# Editing a nanobody against a bacterial PIN domain protein

A loop glutamate stands out on this target, a bacterial PIN domain-containing protein: both CDR1 and CDR3 of the starting nanobody converge on it. Nearby, CDR2 covers a largely hydrophobic patch.

Target sequence: MPLYVLDTDHLSLLQRGNETIGTHLITVSPREIAITVVSLEEQLRGWLAVINKATTSEQRIKAYYRLKEITQGFSELNILDYNQQADKLFEQFRKEKIRIGTQDLRIACIVLAHNGVLLTRNLRDFSQVLGLQTQDWSV

Starting nanobody: QVQLQESGGGLVQAGGSLRLSCKASGIDVRKYAMTWYRQAPGKERELVALIFPFDVAHTVDSVKGRFTISRDNVQNTVYLEMNNLKPEDTAVYYCNAVSQRRGIDYWGQGTQVTVSS

Predicted structure:
Amino acid sequence: MPLYVLDTDHLSLLQRGNETIGTHLITVSPREIAITVVSLEEQLRGWLAVINKATTSEQRIKAYYRLKEITQGFSELNILDYNQQADKLFEQFRKEKIRIGTQDLRIACIVLAHNGVLLTRNLRDFSQVLGLQTQDWSV
Amino acid sequence: QVQLQESGGGLVQAGGSLRLSCKASGIDVRKYAMTWYRQAPGKERELVALIFPFDVAHTVDSVKGRFTISRDNVQNTVYLEMNNLKPEDTAVYYCNAVSQRRGIDYWGQGTQVTVSS
């Protein structure tokens, strides 16, 4: 069974209740769904920024609650490692003239290293990554 | 020692309502992908509804608008609210919890739902 790996954008859409992604999600087992450690990093960075910008008691309380929720909500999910194979692929692709952001390339390399299918809205950019299978579950 | 215990099934007339409960012990339902499946006689088990962490909930098209999955973190229980029941909803309903990190599933024993015309 293929492993379906949400990019950061798909993860955010799912967390906000995107119905189209949800419709696709129920066609597979939850066992087949993963995210990468890079997407976790990006979500944590976002919430740290929200905490730093909070100026009211309400904003601070909510921001810390969301940070705690992220750590609890991901504890039993499949978070794919940035392993040695992913790093090797990243260094190889970085020497090529691929026009994709550094973090997106790390995500792609993790997905390749785990033989997954990347779920993304950015099919054009990721088509530059040879061997990467992609789908867009937002449609 | 993980246990999932379904309850709330029974016999109901078409158009009626039931609420199924899945009481968990040995796991924290907040952290798991929790799923309701059903299996009608002579058919394969099929997914009905799921709820991920952060209360991200979805149902299949055949029950959309009629069934709602929810979670009570204090009671460590997952619910399936079933409204406007139809005879084709007749099945054994199973609760499932998935740990993707550990690659294991937990299943309840099932609860029978029978919808009479």

All structures are modelled, and whether an edit strengthens, weakens or maintains binding is computed rather than measured. Each candidate is compared with the parent sequence, the best design up to that point. Numbering is sequential along each chain and follows no antibody scheme.

## F52R+F54Y

In the binder's CDR2, F52 rests against target L25 and P30, and F54 against target Q15, G73 and F74. Changing them to arginine and tyrosine, respectively, gives a candidate that is inferior by the score. R52 only grazes target L25, while Y54 lies against target L11, L14 and L77. Binder P53 and V56 also lose contacts, though this pair alone cannot show which edit is responsible.

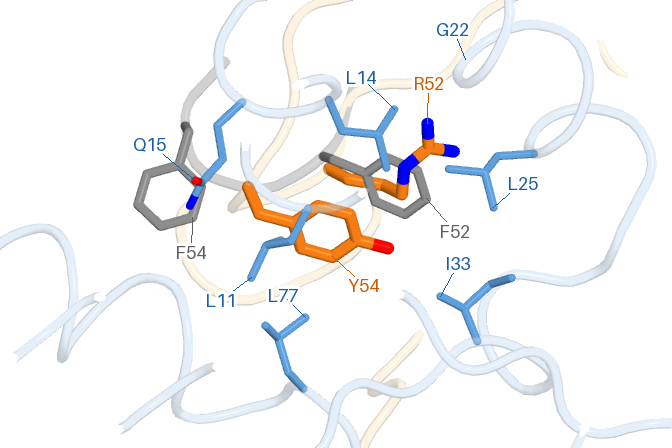
F52R+F54Y near target L11, L14, L25 and L77, with the old binder laid onto the new pose, old side chains in gray, new ones in orange and target residues in blue. Each close-up shows one of several predicted models, with close polar atoms joined by dashes; the text follows the consensus of the predictions, so the two can differ.

## F52R

Here arginine alone replaces the binder ring that meets target L25 and P30. By the score, the result is far inferior. R52 reaches target L25 but not P30, and its charge probably suits this nonpolar surface poorly. The milder loss in the previous candidate suggests that F54Y partly compensates there.

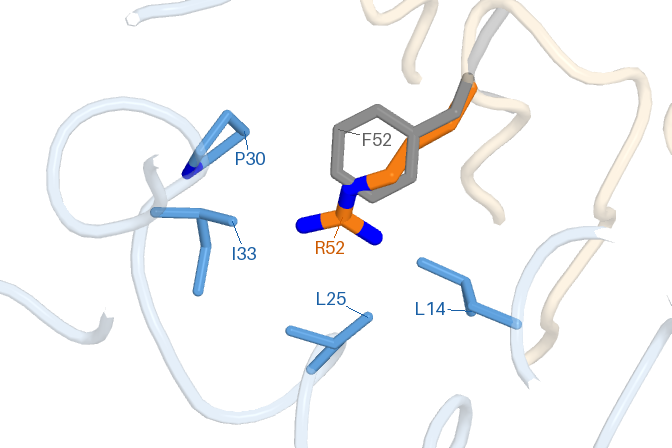
F52R beside target L14, L25, P30 and I33.

## P53K

Binder P53, which touches target G73 and L77 from CDR2, becomes lysine. The candidate is level with the parent sequence and is not kept. K53 hydrogen-bonds to the backbone of target S75 while binder R101 stops doing so, so gains and losses may cancel.

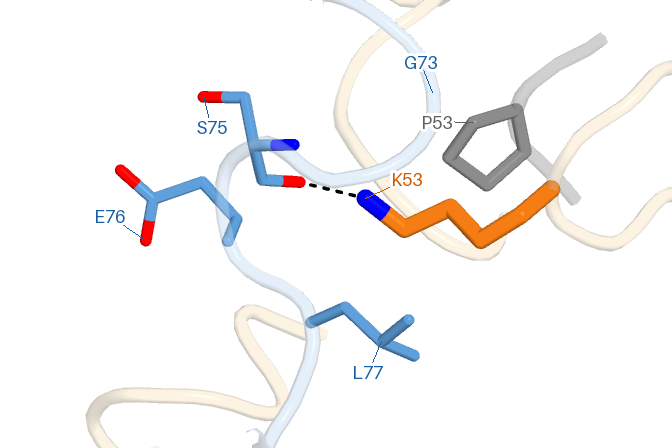
P53K with target G73, S75, E76 and L77.

## R30Y+Y32F

These edits fall in CDR1, where binder R30 skims target Q72 and binder Y32 leans on target E76. The score is essentially unchanged, and the parent sequence stays. Y30 settles against Q72, and F32 keeps the E76 contact, hinting that the hydroxyl at position 32 is dispensable.

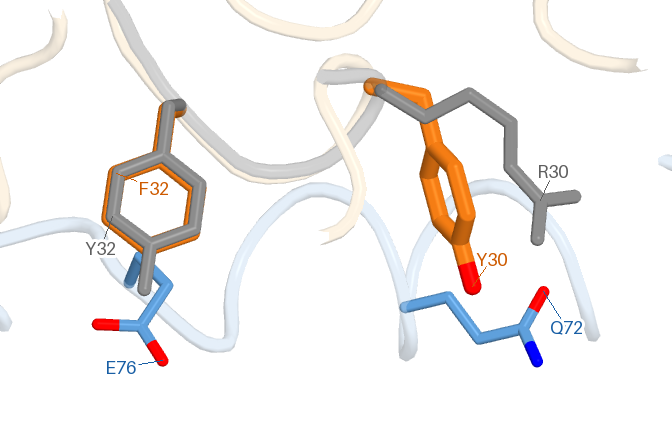
R30Y+Y32F next to target Q72 and E76.

## R30D

Aspartate reverses the charge of binder R30, which has only a glancing contact with target Q72. This candidate is comparable by the score, so R30 remains. D30 makes no lasting contact, consistent with a position that contributes little in this parent sequence.

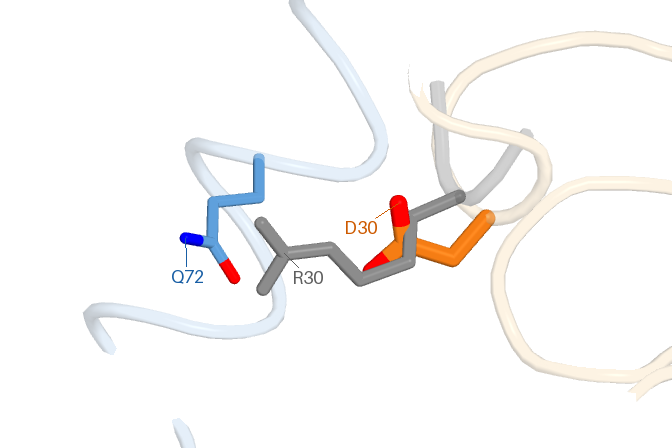
R30D near target Q72.

## G103L

Binder G103 in CDR3, which just brushes target R31, becomes leucine. The score stays about the same, and the edit is left behind. L103 lies against R31 and hydrogen-bonds to it through its own backbone, but the added contacts bring no evident predicted benefit.

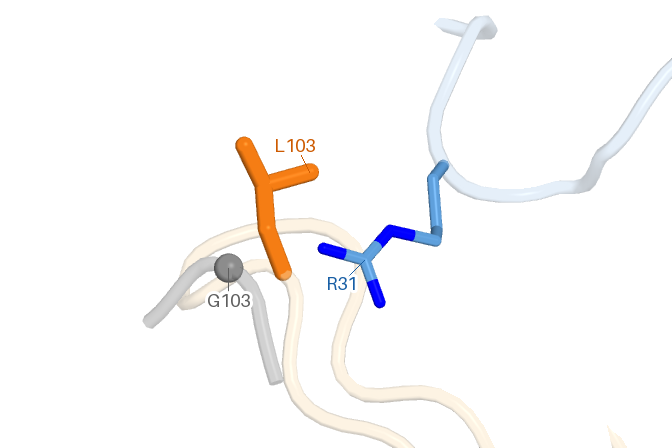
G103L alongside target R31.

## F54N

Asparagine replaces binder F54, the ring that meets target Q15, G73 and F74. The candidate is far inferior by the score. Its placement on the target is too uncertain for new contacts to be described. A small polar amide probably cannot replace the broad hydrophobic surface of an aromatic ring.

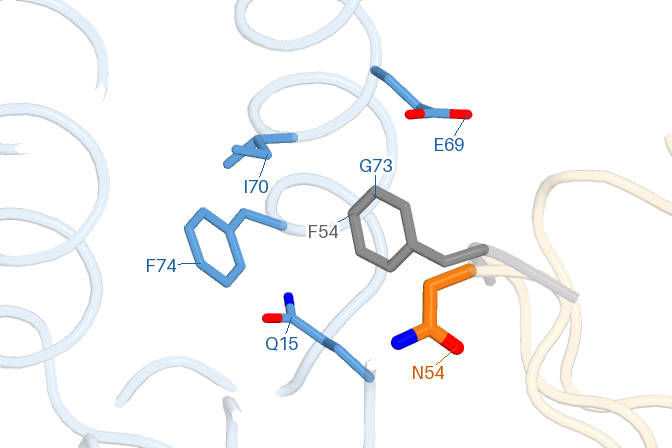
F54N with target Q15, E69, I70, G73 and F74.

## K31S

In CDR1, binder K31 lies against target E76 and is shortened to serine. This proves far superior by the score and becomes the parent sequence.

S31 still touches E76, and now also meets target G73 and hydrogen-bonds to target S75. Target E69 gains a salt bridge from binder R30 and a hydrogen bond from binder framework residue N73. A small side chain seems to let CDR1 seat more closely. The lysine, despite its complementary charge, has no modelled salt bridge with E76 to lose.

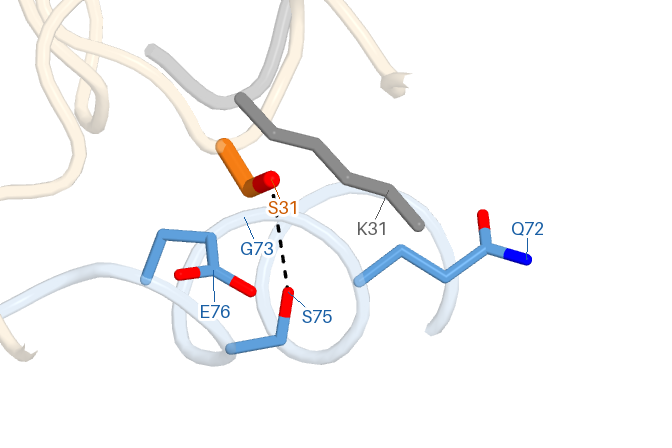
K31S among target Q72, G73, S75 and E76.

## Q100T

Binder Q100 in CDR3 touches target P30 and L77, hydrogen-bonds to the P30 backbone and pairs backbone to backbone with target E76. With threonine there, the candidate is inferior by the score. T100 keeps the pairing and the P30 packing, and bonds to the backbones of target E76 and N78. It loses the P30 hydrogen bond and the L77 contact, suggesting that glutamine's longer reach matters.

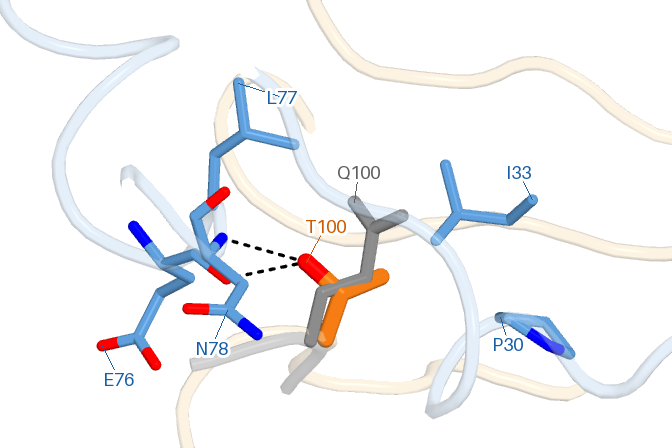
Q100T with target P30, I33, E76, L77 and N78.

## Y32H+H58N

Binder Y32 contacts target E76, while binder H58 in CDR2 spans target E19, G22, T23 and I26. Editing them to histidine and asparagine, respectively, leaves the design inferior by the score.

H32 still meets E76. N58 hydrogen-bonds to target T23 and the G22 backbone but no longer reaches E19. Binder R30 loses its salt bridge, and binder S31 its contacts with target G73 and S75. A disturbed CDR1 may explain the loss, though neither edit is tested alone.

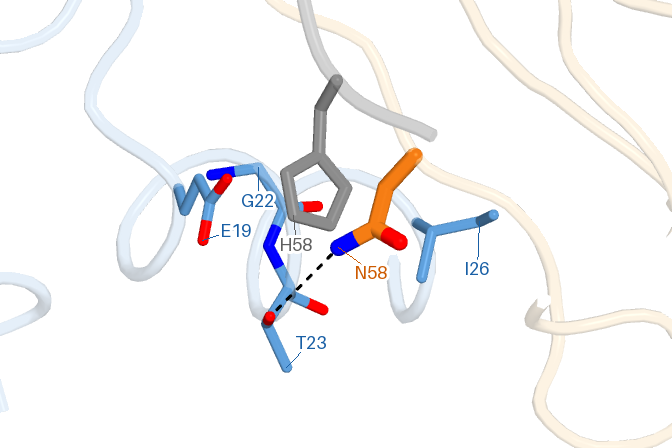
H58N facing target E19, G22, T23 and I26.

## H58L+Q100T

Leucine replaces binder H58, which contacts target E19, G22, T23 and I26, and threonine replaces binder Q100, which contacts target P30, E76 and L77. The score rates the pair inferior. L58 rests on target G22 and L25, and T100 again trades the bond to target P30 for bonds to E76 and N78. Q100T is unfavorable by itself, so this says little about leucine.

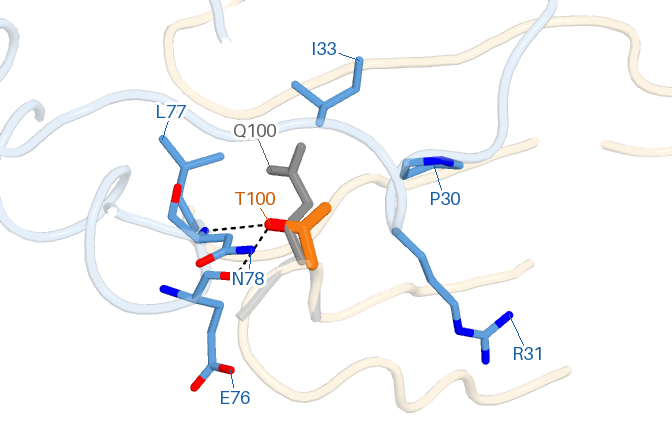
Q100T in the paired candidate, near target P30, R31, E76 and N78.

## S31Y

Binder S31, which touches target G73 and E76 and hydrogen-bonds to target S75, is enlarged to tyrosine. The result is inferior to the parent sequence by the score. Y31 contacts target Q72 and G73 and hydrogen-bonds to Q72, giving up S75 and E76. Like lysine, tyrosine may be too large for the close fit that serine allows.

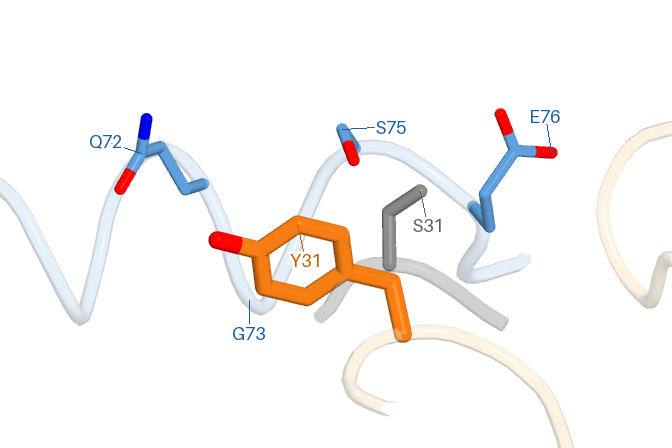
S31Y beside target Q72, G73, S75 and E76.

## R30N+Q100T

Binder R30 now forms a salt bridge with target E69 and a hydrogen bond with target Q72. It becomes asparagine, while threonine replaces binder Q100 beside target P30, E76 and L77. By the score, this candidate is inferior. N30 bonds only to the E69 backbone, and T100 behaves as before. Q100T could account for the decline, leaving the effect of R30N unresolved.

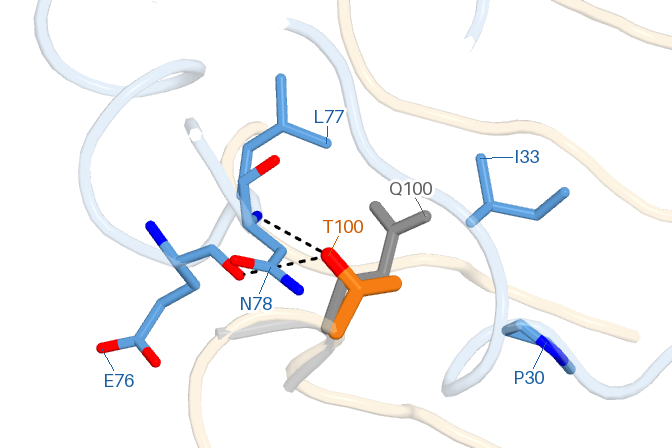
Q100T in the R30N+Q100T candidate, with target P30, E76, L77 and N78.

## D105E

Binder D105 in CDR3 forms a salt bridge with target R31, and glutamate extends the same charge by a methylene group. The candidate is superior by the score, so D105E joins K31S in the parent sequence. Yet E105 holds no stable target contact in this model, and binder R30 loses its salt bridge to target E69. The contacts do not explain the gain.

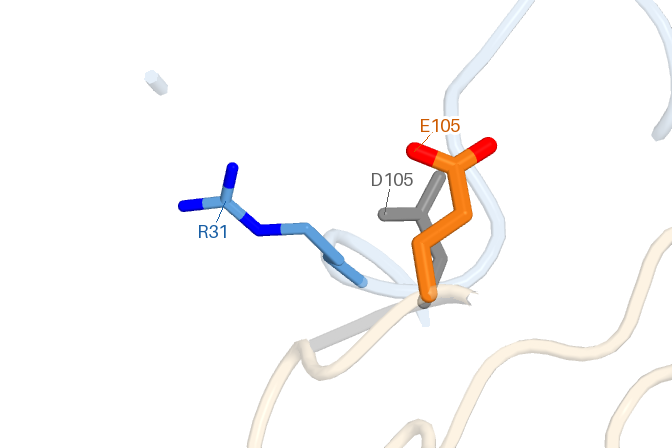
D105E near target R31.

## F52Y+H58L

In the current parent sequence, binder F52 meets target L25 and P30, and binder H58 meets target G22 and I26. Substituting tyrosine and leucine, respectively, is superior by the score, and both edits are carried forward.

Y52 keeps the ring's contacts and adds target I33, while L58 adds target L25. Binder Q100 also gains a hydrogen bond to the I33 backbone. Fuller coverage of the hydrophobic patch is a plausible reason, but neither edit can be credited separately.

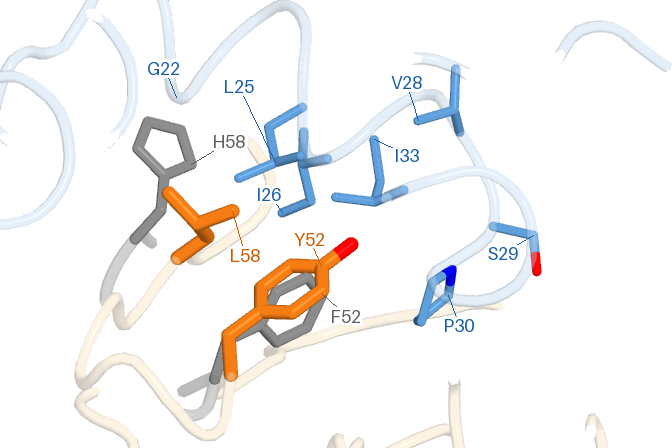
F52Y+H58L against target G22, L25, I26, P30 and I33.

## K31S+F52Y+H58L+D105E

The best design overall combines these edits. It is far superior to the starting nanobody by the score, and its interface is predicted with confidence.

Final sequence: QVQLQESGGGLVQAGGSLRLSCKASGIDVRSYAMTWYRQAPGKERELVALIYPFDVALTVDSVKGRFTISRDNVQNTVYLEMNNLKPEDTAVYYCNAVSQRRGIEYWGQGTQVTVSS

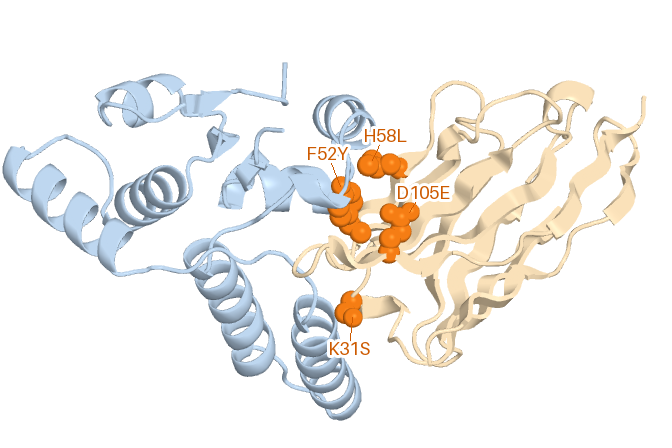
The whole final complex, with the target in pale blue, the binder in pale orange and side chains that differ from the start as orange spheres.

## What this target wants from a binder

The predictions favor aromatic and nonpolar side chains from CDR2. Binder position 52 suits a ring over target L25, P30 and I33, with the best result coming from tyrosine together with leucine at 58. Binder F54 supplies another ring, which lies against target L6, L11 and L77 in the final model.

Around target E76, they favor a close polar fit. Binder position 31 does best with a small serine, and position 100 with a glutamine long enough to reach the backbone of target P30 and I33. Binder S99, R101 and R102 hold E76 through hydrogen bonds or salt bridges, although no candidate tests them. Glutamate is preferred to aspartate at binder 105 and pairs with target R31 in the final model, but the cause of that preference is unclear.

The predictions argue against arginine at binder 52, asparagine at 54, bulky residues at 31, threonine at 100 and the pair Y32H+H58N. New contacts at binder 30, 53 or 103 bring no clear gain in the starting background, so an added contact alone is weak evidence of better predicted binding.